# Fitting an antibody to HPr

How can one binder suit a surface where acids, bases and greasy side chains sit close together? A charge that attracts one neighbour may repel the next, and burying a polar group carries a cost unless it finds a partner. That is our problem on the phosphocarrier protein HPr from Eubacterium.

Here is the target: MKSFKHNIKDELGLHARPASVLATEAKKYSSKITVTANDKTVDGASMIGLMTMALKHGQEITINIEGDDEDNAYAGLQALCQESV

And here is our starting antibody Fv: VH: EVQLQESGPSLVKPSQTLSLTCSVTGDSITRYYWSWIRKFPGNKLEYMGYISSSGSTTYHPSLKSRISITRDTSKNQYYLQLNSVTTEDTATYYCARYSYYYWGQGTSVTVSS VL: DIVLTQSPATLSVTPGDSVSLSCRASQSIIDDLHWYQQKSHESPRLLIKYASKLLSGIPSRFSGSGSGTDFTLSINSVETEDFGMYFCQQEALEPYTFGGGTKLEIK

The two are predicted to dock like this:
């Protein structure tokens, strides 16, 4: 299992665009990817689940990654979050 | 190769507790997410819940009051316990690993007096 | 809960026919829709993830399409081993749910 924290940079929070970017990346991997914030956990590959969290700019999220390709998913998701989320 | 196999009683009386075991070989149950899914007569499937790599569980809301999913990491097994069964719990029960490429064979359970 | 409605309940076909199986969601699930096959006395077999991503080892005669609420599993030139039940499943929101299934049977 791998995990990292990220603060949402998008000024509108985790809305449709950054949620879509994150979910699209998560779907590349066979690993289970979840996003935790405010004691709620949703599937990182579910754009709808991500948007229902109603996360705002500056909120801290935890990305949890577990599976056969978790090392690749960790690197890809971390880079993506730093660039686009 | 990963293999999952369900075991337990085929007949349970109403109001009793249904207890099933999933035995896993080829993988450690301390990794991945491990699920229980059942198929009712009439071919209806229900996702019952899962246990994560950390041992955290999530259950279908309709079952939450009577379901328990647990594990024994030393035996590489995880378990389903369903309390207070009725005839409506008659089904074939499957264990499966996320992302559902690997399933057990299923075990048929009848709830009947 | 997100309800998945599969139609038709039964499809009777001759080997060699091409068929389409429908799954409709009660609300948009975008592309978080998966397809399973279950033959008699077997466990479910995952065919397609995320509406259209065919899994390795699944014959190319299977394909999936759709997004939002309307999804289709297509089988081009049905073979005798394809008869059985087909289920759709969503993982967009918990609780995860399955459709009621479509039985593909020999005419």
């Amino acid at each position: 299992m791998k995990s990292f924290k990220h603060n949402i940079k998008d000024e509108l929070g985790l809305h449709a665009r950054p949620a879509s970017v994150l979910a699209t990346e998560a779907k590349k991997y066979s690993s289970k990817i979840t996003v935790t914030a405010n004691d709620k956990t949703v599937d990182g590959a579910s754009m709808i689940g991500l948007m229902t969290m109603a996360l705002k700019h500056g909120q801290e999220i935890t990305i949890n990654i577990e599976g056969d390709d978790e090392d690749n998913a960790y690197a890809g998701l971390q880079a993506l979050c730093q660039e686009s989320v | 190769e990963v293999q999952l196999q369900e075991s337990g009683p085929s007949l349970v009386k109403p109001s009793q507790t249904l207890s099933l075991t999933c035995s896993v070989t080829g993988d450690s149950i301390t990794r991945y997410y491990w699920s229980w899914i059942r198929k009712f007569p009439g071919n209806k499937l229900e996702y019952m819940g899962y246990i994560s790599s950390s041992g955290s569980t999530t259950y279908h809301p309709s079952l939450k009051s009577r379901i328990s999913i647990t594990r024994d990491t030393s035996k590489n097994q995880y378990y389903l316990q369903l309390n207070s069964v009725t005839t409506e719990d008659t089904a074939t029960y499957y264990c499966a690993r996320y992302s559902y490429y690997y399933w057990g064979q299923g075990t048929s359970v009848t709830v009947s007096s | 809960d997100i309800v998945l409605t599969q139609s038709p309940a039964t499809l009777s076909v001759t080997p060699g026919d091409s068929v389409s199986l429908s799954c409709r969601a009660s609300q948009s699930i975008i592309d978080d829709l998966h397809w399973y096959q279950q033959k008699s006395h077997e466990s479910p077999r995952l065919l397609i993830k995320y509406a259209s991503k065919l899994l390795s080892g699944i014959p190319s005669r299977f394909s999936g399409s759709g997004s939002g609420t309307d999804f289709t599993l297509s089988i081009n030139s049905v073979e005798t081993e394809d008869f059985g039940m087909y289920f759709c499943q969503q993982e967009a929101l918990e609780p995860y749910t399955f459709g009621g299934g479509t039985k593909l049977e020999i005419k």

Numbering runs sequentially along each chain. Binder residues are labelled heavy or light, and the others belong to HPr. All structures and binding effects here are computed estimates that experiments would need to confirm.

## Heavy S99N

We begin in CDR-H3, where heavy Ser99 just grazes the target's Ser30. Predicted binding for the S99N variant is far weaker than for the starting design. No reliable bound arrangement emerges. Asparagine may be too large here, though so faint a contact explains little.

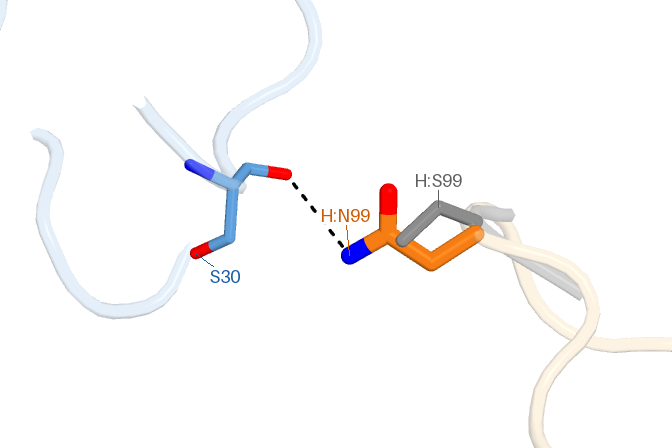
Heavy S99N beside Ser30, with the old side chain gray, the new one orange and target residues blue. In every panel, a dashed line is a polar contact in that particular model; a bond that most other predictions lack is treated as absent in the text.

## Light Y50V

Light Tyr50, in CDR-L2, rests against Lys27 and Ala45. With Y50V, modelled binding worsens sharply. The complex becomes uncertain, perhaps because a short valine cannot cover the surface that the ring does.

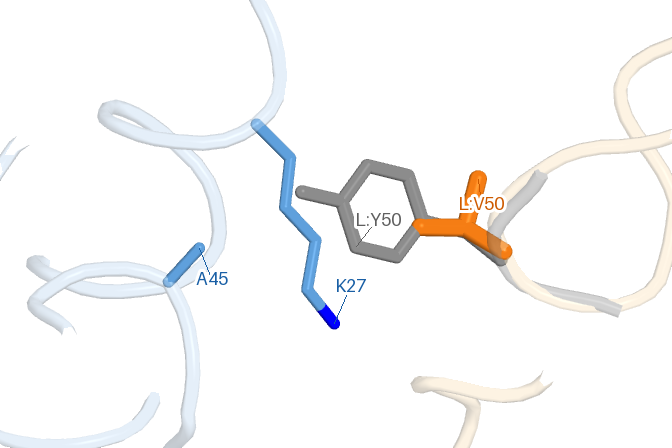
Light Y50V with the target's Lys27 and Ala45.

## Heavy Y32W and Y98Q

Heavy Tyr32, in CDR-H1, lies against Gly67 and Asp68, hydrogen-bonding to Asp68 and, through backbone, to Glu66. Heavy Tyr98, in CDR-H3, leans on Lys32. Once Y32W and Y98Q are introduced, we expect a much weaker binder. It finds no convincing placement. Tryptophan may crowd the target's loop, or glutamine may cover the lysine poorly.

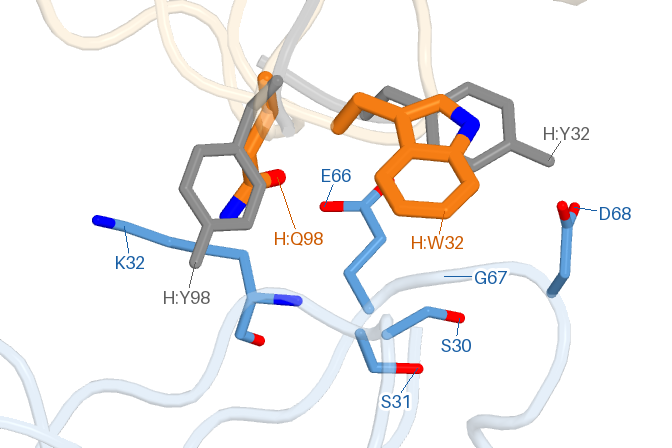
Heavy Y32W and Y98Q with Lys32, Glu66, Gly67 and Asp68.

## Heavy S99P and light I30F

This round pairs S99P, at the serine grazing Ser30, with I30F in CDR-L1, where light Ile30 touches Met47 and Ile48. Predicted binding is stronger, making this the best design so far. Both new residues keep the same partners. Proline may stiffen its loop and phenylalanine may cover more of the hydrophobic patch, but we cannot divide the credit.

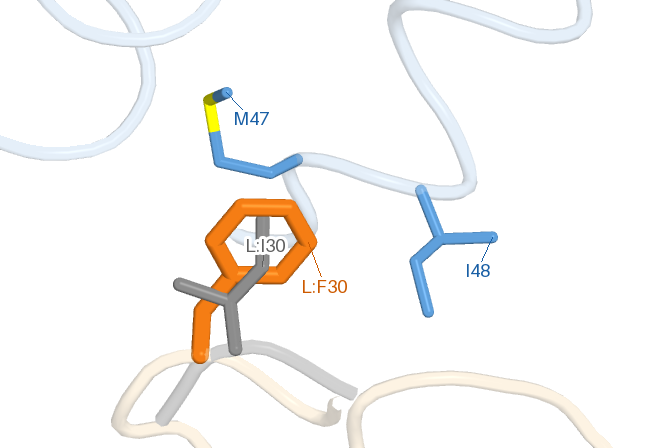
Light I30F with the target's Met47 and Ile48.

## Heavy Y33R

Heavy Tyr33, in CDR-H1, sits against Lys32 on a target strand. With Y33R, computed binding falls far below the best design so far. The bound position is unresolved. Trading a ring for a positive charge beside lysine may be costly in these surroundings.

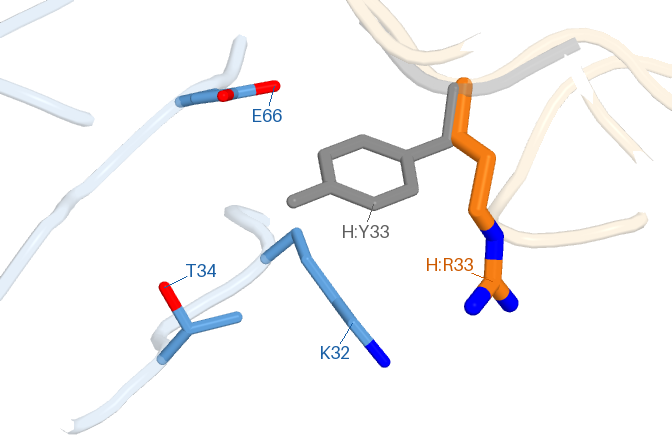
Heavy Y33R with Lys32, Thr34 and Glu66.

## Heavy P99R and light Y50F

Heavy Pro99 only brushes Ser30, while light Tyr50 now rests on Lys27. Once P99R and Y50F go in, the antibody is predicted to bind much more weakly. We get no dependable complex, so either the bulky charge or the missing hydroxyl could be responsible.

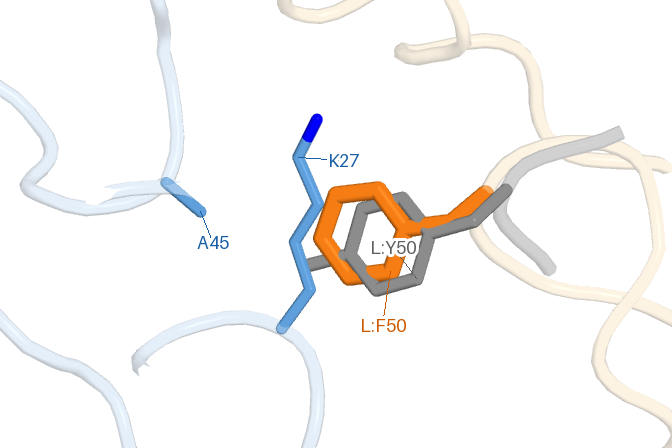
Light Y50F with the target's Lys27 and Ala45.

## Heavy S53N and light F30V

Heavy Ser53, in CDR-H2, hydrogen-bonds to Glu66, and light Phe30 covers Met47 and Ile48. Modelled binding for the S53N and F30V variant is far below the best design so far. Its placement is doubtful. Asparagine may misalign the hydrogen bond, and valine offers less hydrophobic surface.

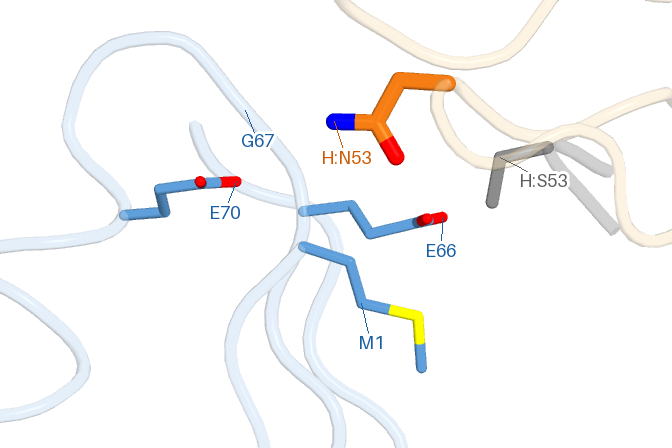
Heavy S53N with Met1, Glu66, Gly67 and Glu70.

## Heavy Y32N and Y33R

Now take the neighbouring tyrosines together: heavy Tyr32 on Glu66, Gly67 and Asp68, and heavy Tyr33 on Lys32. With Y32N and Y33R, predicted binding improves, and we carry both forward.

Heavy Asn32 keeps the Gly67 contact and the hydrogen bond to Asp68, but gives up the bond to Glu66. Heavy Arg33 forms a salt bridge with Glu66 while lying against Lys32, despite their like charges. Heavy Ser53 adds a backbone hydrogen bond to Glu66, and light Tyr50 regains Ala45. Light Asp32, however, loses its salt bridge to Lys27 and approaches the acidic Asp43.

Remember that Y33R alone fares badly on this same background. Its effect depends on its neighbour, perhaps because the smaller asparagine lets arginine settle against Glu66. We have no test of Y32N alone.

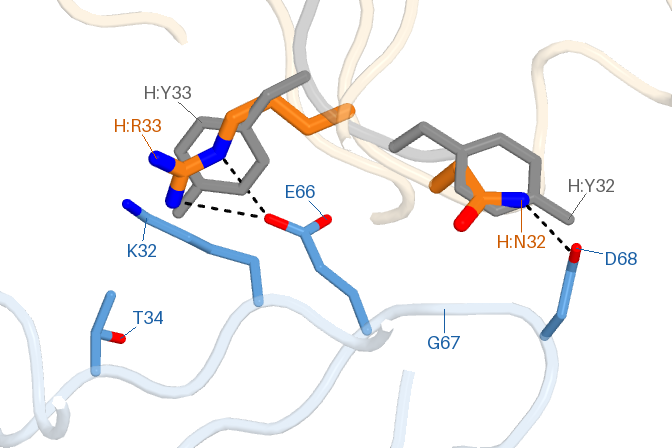
Heavy Y32N and Y33R with Lys32, Glu66, Gly67 and Asp68.

## Light I29V

Light Ile29, in CDR-L1, makes only glancing contact with Ile48. Once I29V is introduced, we expect a far weaker binder. No clear binding mode survives. The contact hardly explains this, though isoleucine may support the loop carrying light Phe30.

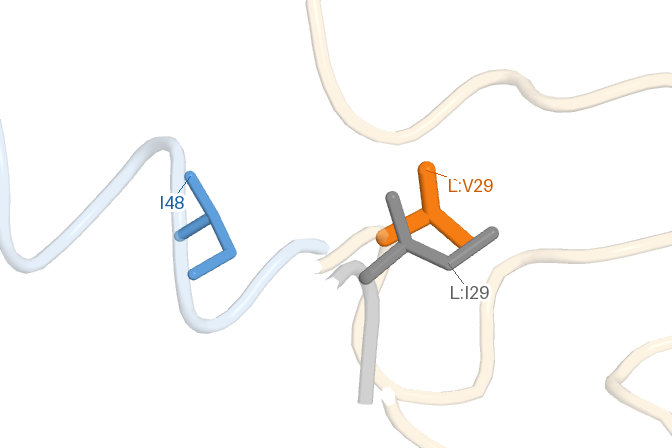
Light I29V with the target's Ile48.

## Heavy S53D and light Y96F

Heavy Ser53 nestles against Glu66 and hydrogen-bonds to it, while light Tyr96, in CDR-L3, skims Lys32 and Asp43. Predicted binding with S53D and Y96F is much lower than for the best design so far. The complex is poorly defined. Aspartate would plausibly repel Glu66, but the lost tyrosine hydroxyl may also matter.

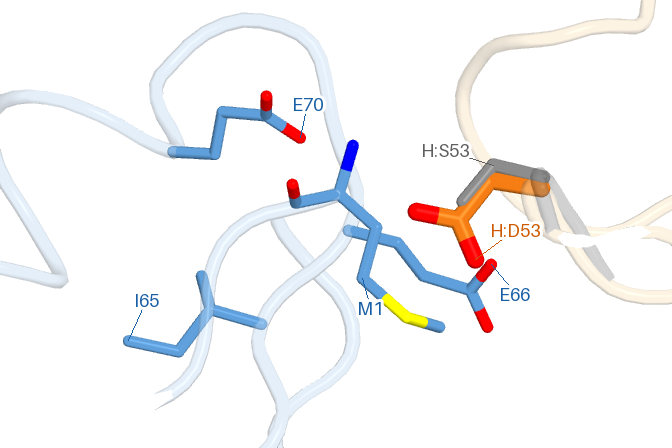
Heavy S53D with Met1, Ile65, Glu66 and Glu70.

## Heavy R97Q

Heavy Arg97, in CDR-H3, makes a salt bridge with Asp68. With R97Q, modelled binding drops steeply. The antibody has no secure placement, probably because neutral glutamine cannot replace the charge pairing.

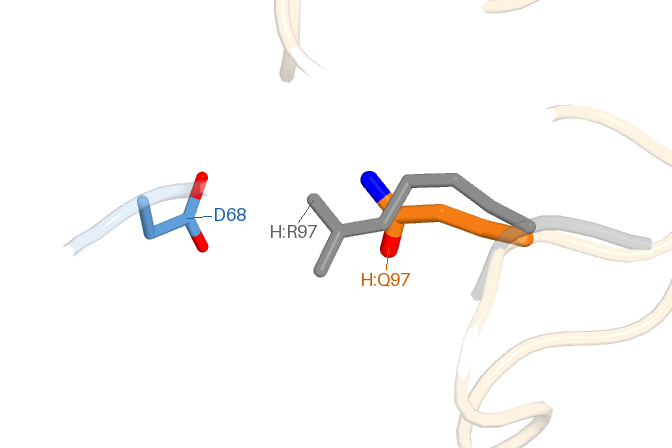
Heavy R97Q with the target's Asp68.

## Heavy R33W and light Y96H

Heavy Arg33 lies along Lys32 and pairs with Glu66, while light Tyr96 skirts Lys32 and Asp43. Once R33W and Y96H are made, predicted affinity is far lower. The docking becomes unreliable. Tryptophan cannot keep the salt bridge, a likely cost, although histidine's share is unknown.

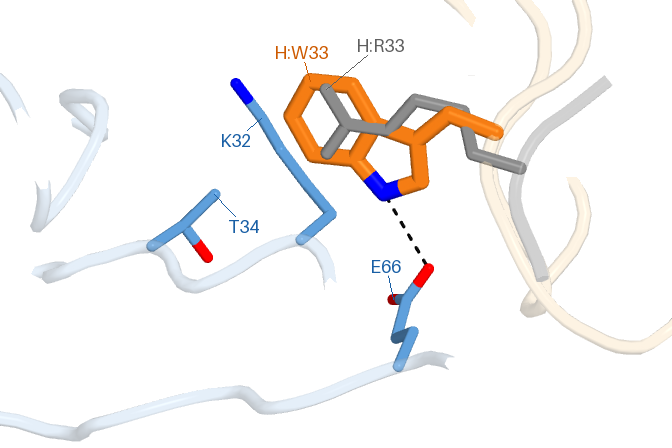
Heavy R33W with Lys32, Thr34 and Glu66.

## Light Y96E

Next, Y96E alone replaces the light-chain tyrosine at the fringe of Lys32 and Asp43. Computed binding is stronger, and this becomes the best design so far. Light Glu96 has no persistent target contact, yet heavy Asn32 gains a hydrogen bond to the backbone of Asp68. The benefit may be indirect, through a small resettling or longer-range attraction to Lys32; the contacts leave that open.

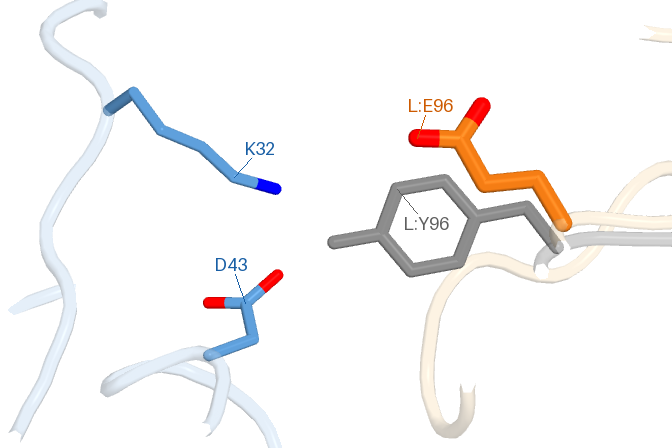
Light Y96E with the target's Lys32 and Asp43.

## Heavy Y98D

Heavy Tyr98 still leans on Lys32. With Y98D, predicted binding worsens greatly. No trustworthy complex forms, even though aspartate offers the opposite charge. Since the glutamine variant also fares badly, the ring's contact with the lysine's carbon chain may be what counts.

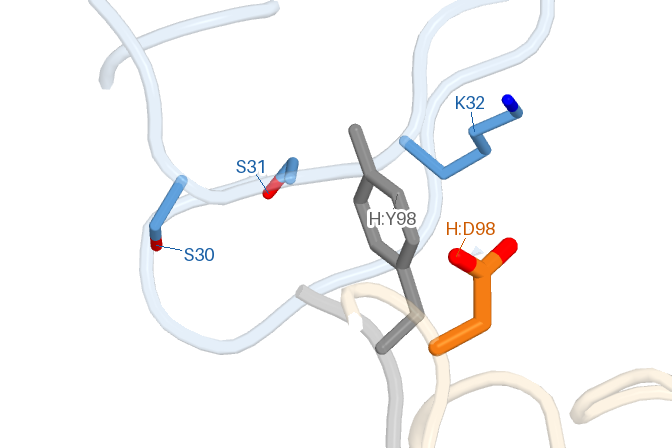
Heavy Y98D with Ser30, Ser31 and Lys32.

## Heavy P99L and light F30L

Heavy Pro99 sits at the edge of Ser30, and light Phe30 spans Met47 and Ile48. Once P99L and F30L are introduced, we expect a much weaker binder.

The antibody shifts. Heavy Leu99 meets Lys32, Thr34 and Asp43, while light Leu30 keeps only Ile48. Heavy Arg31 reaches Met1 and heavy Arg33 bonds to the backbone of Thr41. Heavy Asp27 escapes the like-charged Asp68, but heavy Arg97 nears the positive Lys32, and heavy Asn32 loses Gly67 and the Asp68 backbone. The new contacts apparently cannot repay those disrupted.

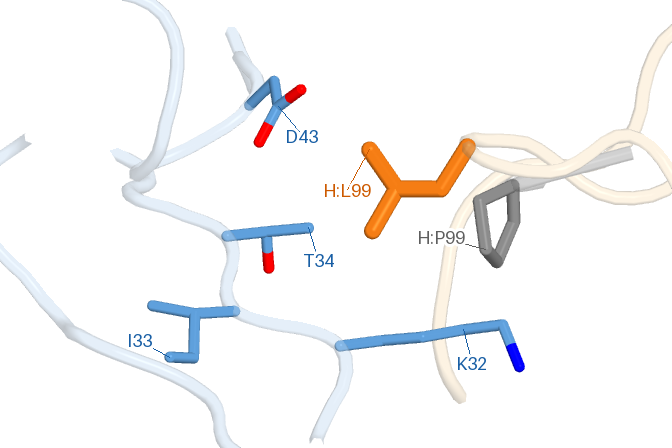
Heavy P99L with Lys32, Ile33, Thr34 and Asp43.

## What this target asks of a binder

The best design overall carries heavy Y32N, Y33R and S99P with light I30F and Y96E. It has a confidently modelled interface and is predicted to bind far better than the start.

Its sequence is: VH: EVQLQESGPSLVKPSQTLSLTCSVTGDSITRNRWSWIRKFPGNKLEYMGYISSSGSTTYHPSLKSRISITRDTSKNQYYLQLNSVTTEDTATYYCARYPYYYWGQGTSVTVSS VL: DIVLTQSPATLSVTPGDSVSLSCRASQSIFDDLHWYQQKSHESPRLLIKYASKLLSGIPSRFSGSGSGTDFTLSINSVETEDFGMYFCQQEALEPETFGGGTKLEIK

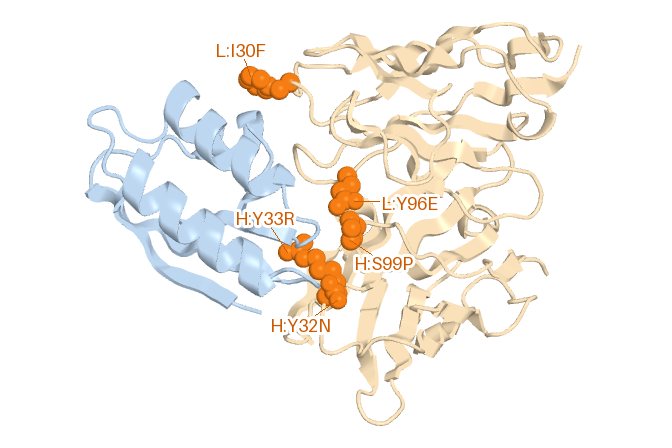
The whole final complex, with the target pale blue, the binder pale orange and side chains that differ from the start as orange spheres.

Around the acidic Glu66 and Asp68, the predictions favor positive charges and compact hydrogen bonders: heavy Arg97, heavy Ser53, and heavy Arg33 in company with Asn32. At the lysines they favor tyrosine rings, heavy Tyr98 on Lys32 and light Tyr50 on Lys27 and Ala45, with salt bridges from light Glu91 and Asp31 respectively. The Met47 and Ile48 patch suits large hydrophobic side chains, with light Phe30 on both and light Leu93 on Ile48. Light Ala92 adds a backbone hydrogen bond to Ser46.

At the margins, the predictions favor a compact residue such as proline at heavy 99, isoleucine at light 29 and glutamate at light 96. They argue against shrinking the lysine-facing rings, neutralizing heavy Arg97 or, less certainly, setting an acid against Glu66. Some like charges remain close, including light Asp32 and Glu91 near Asp43, so each charge is best judged together with its neighbours.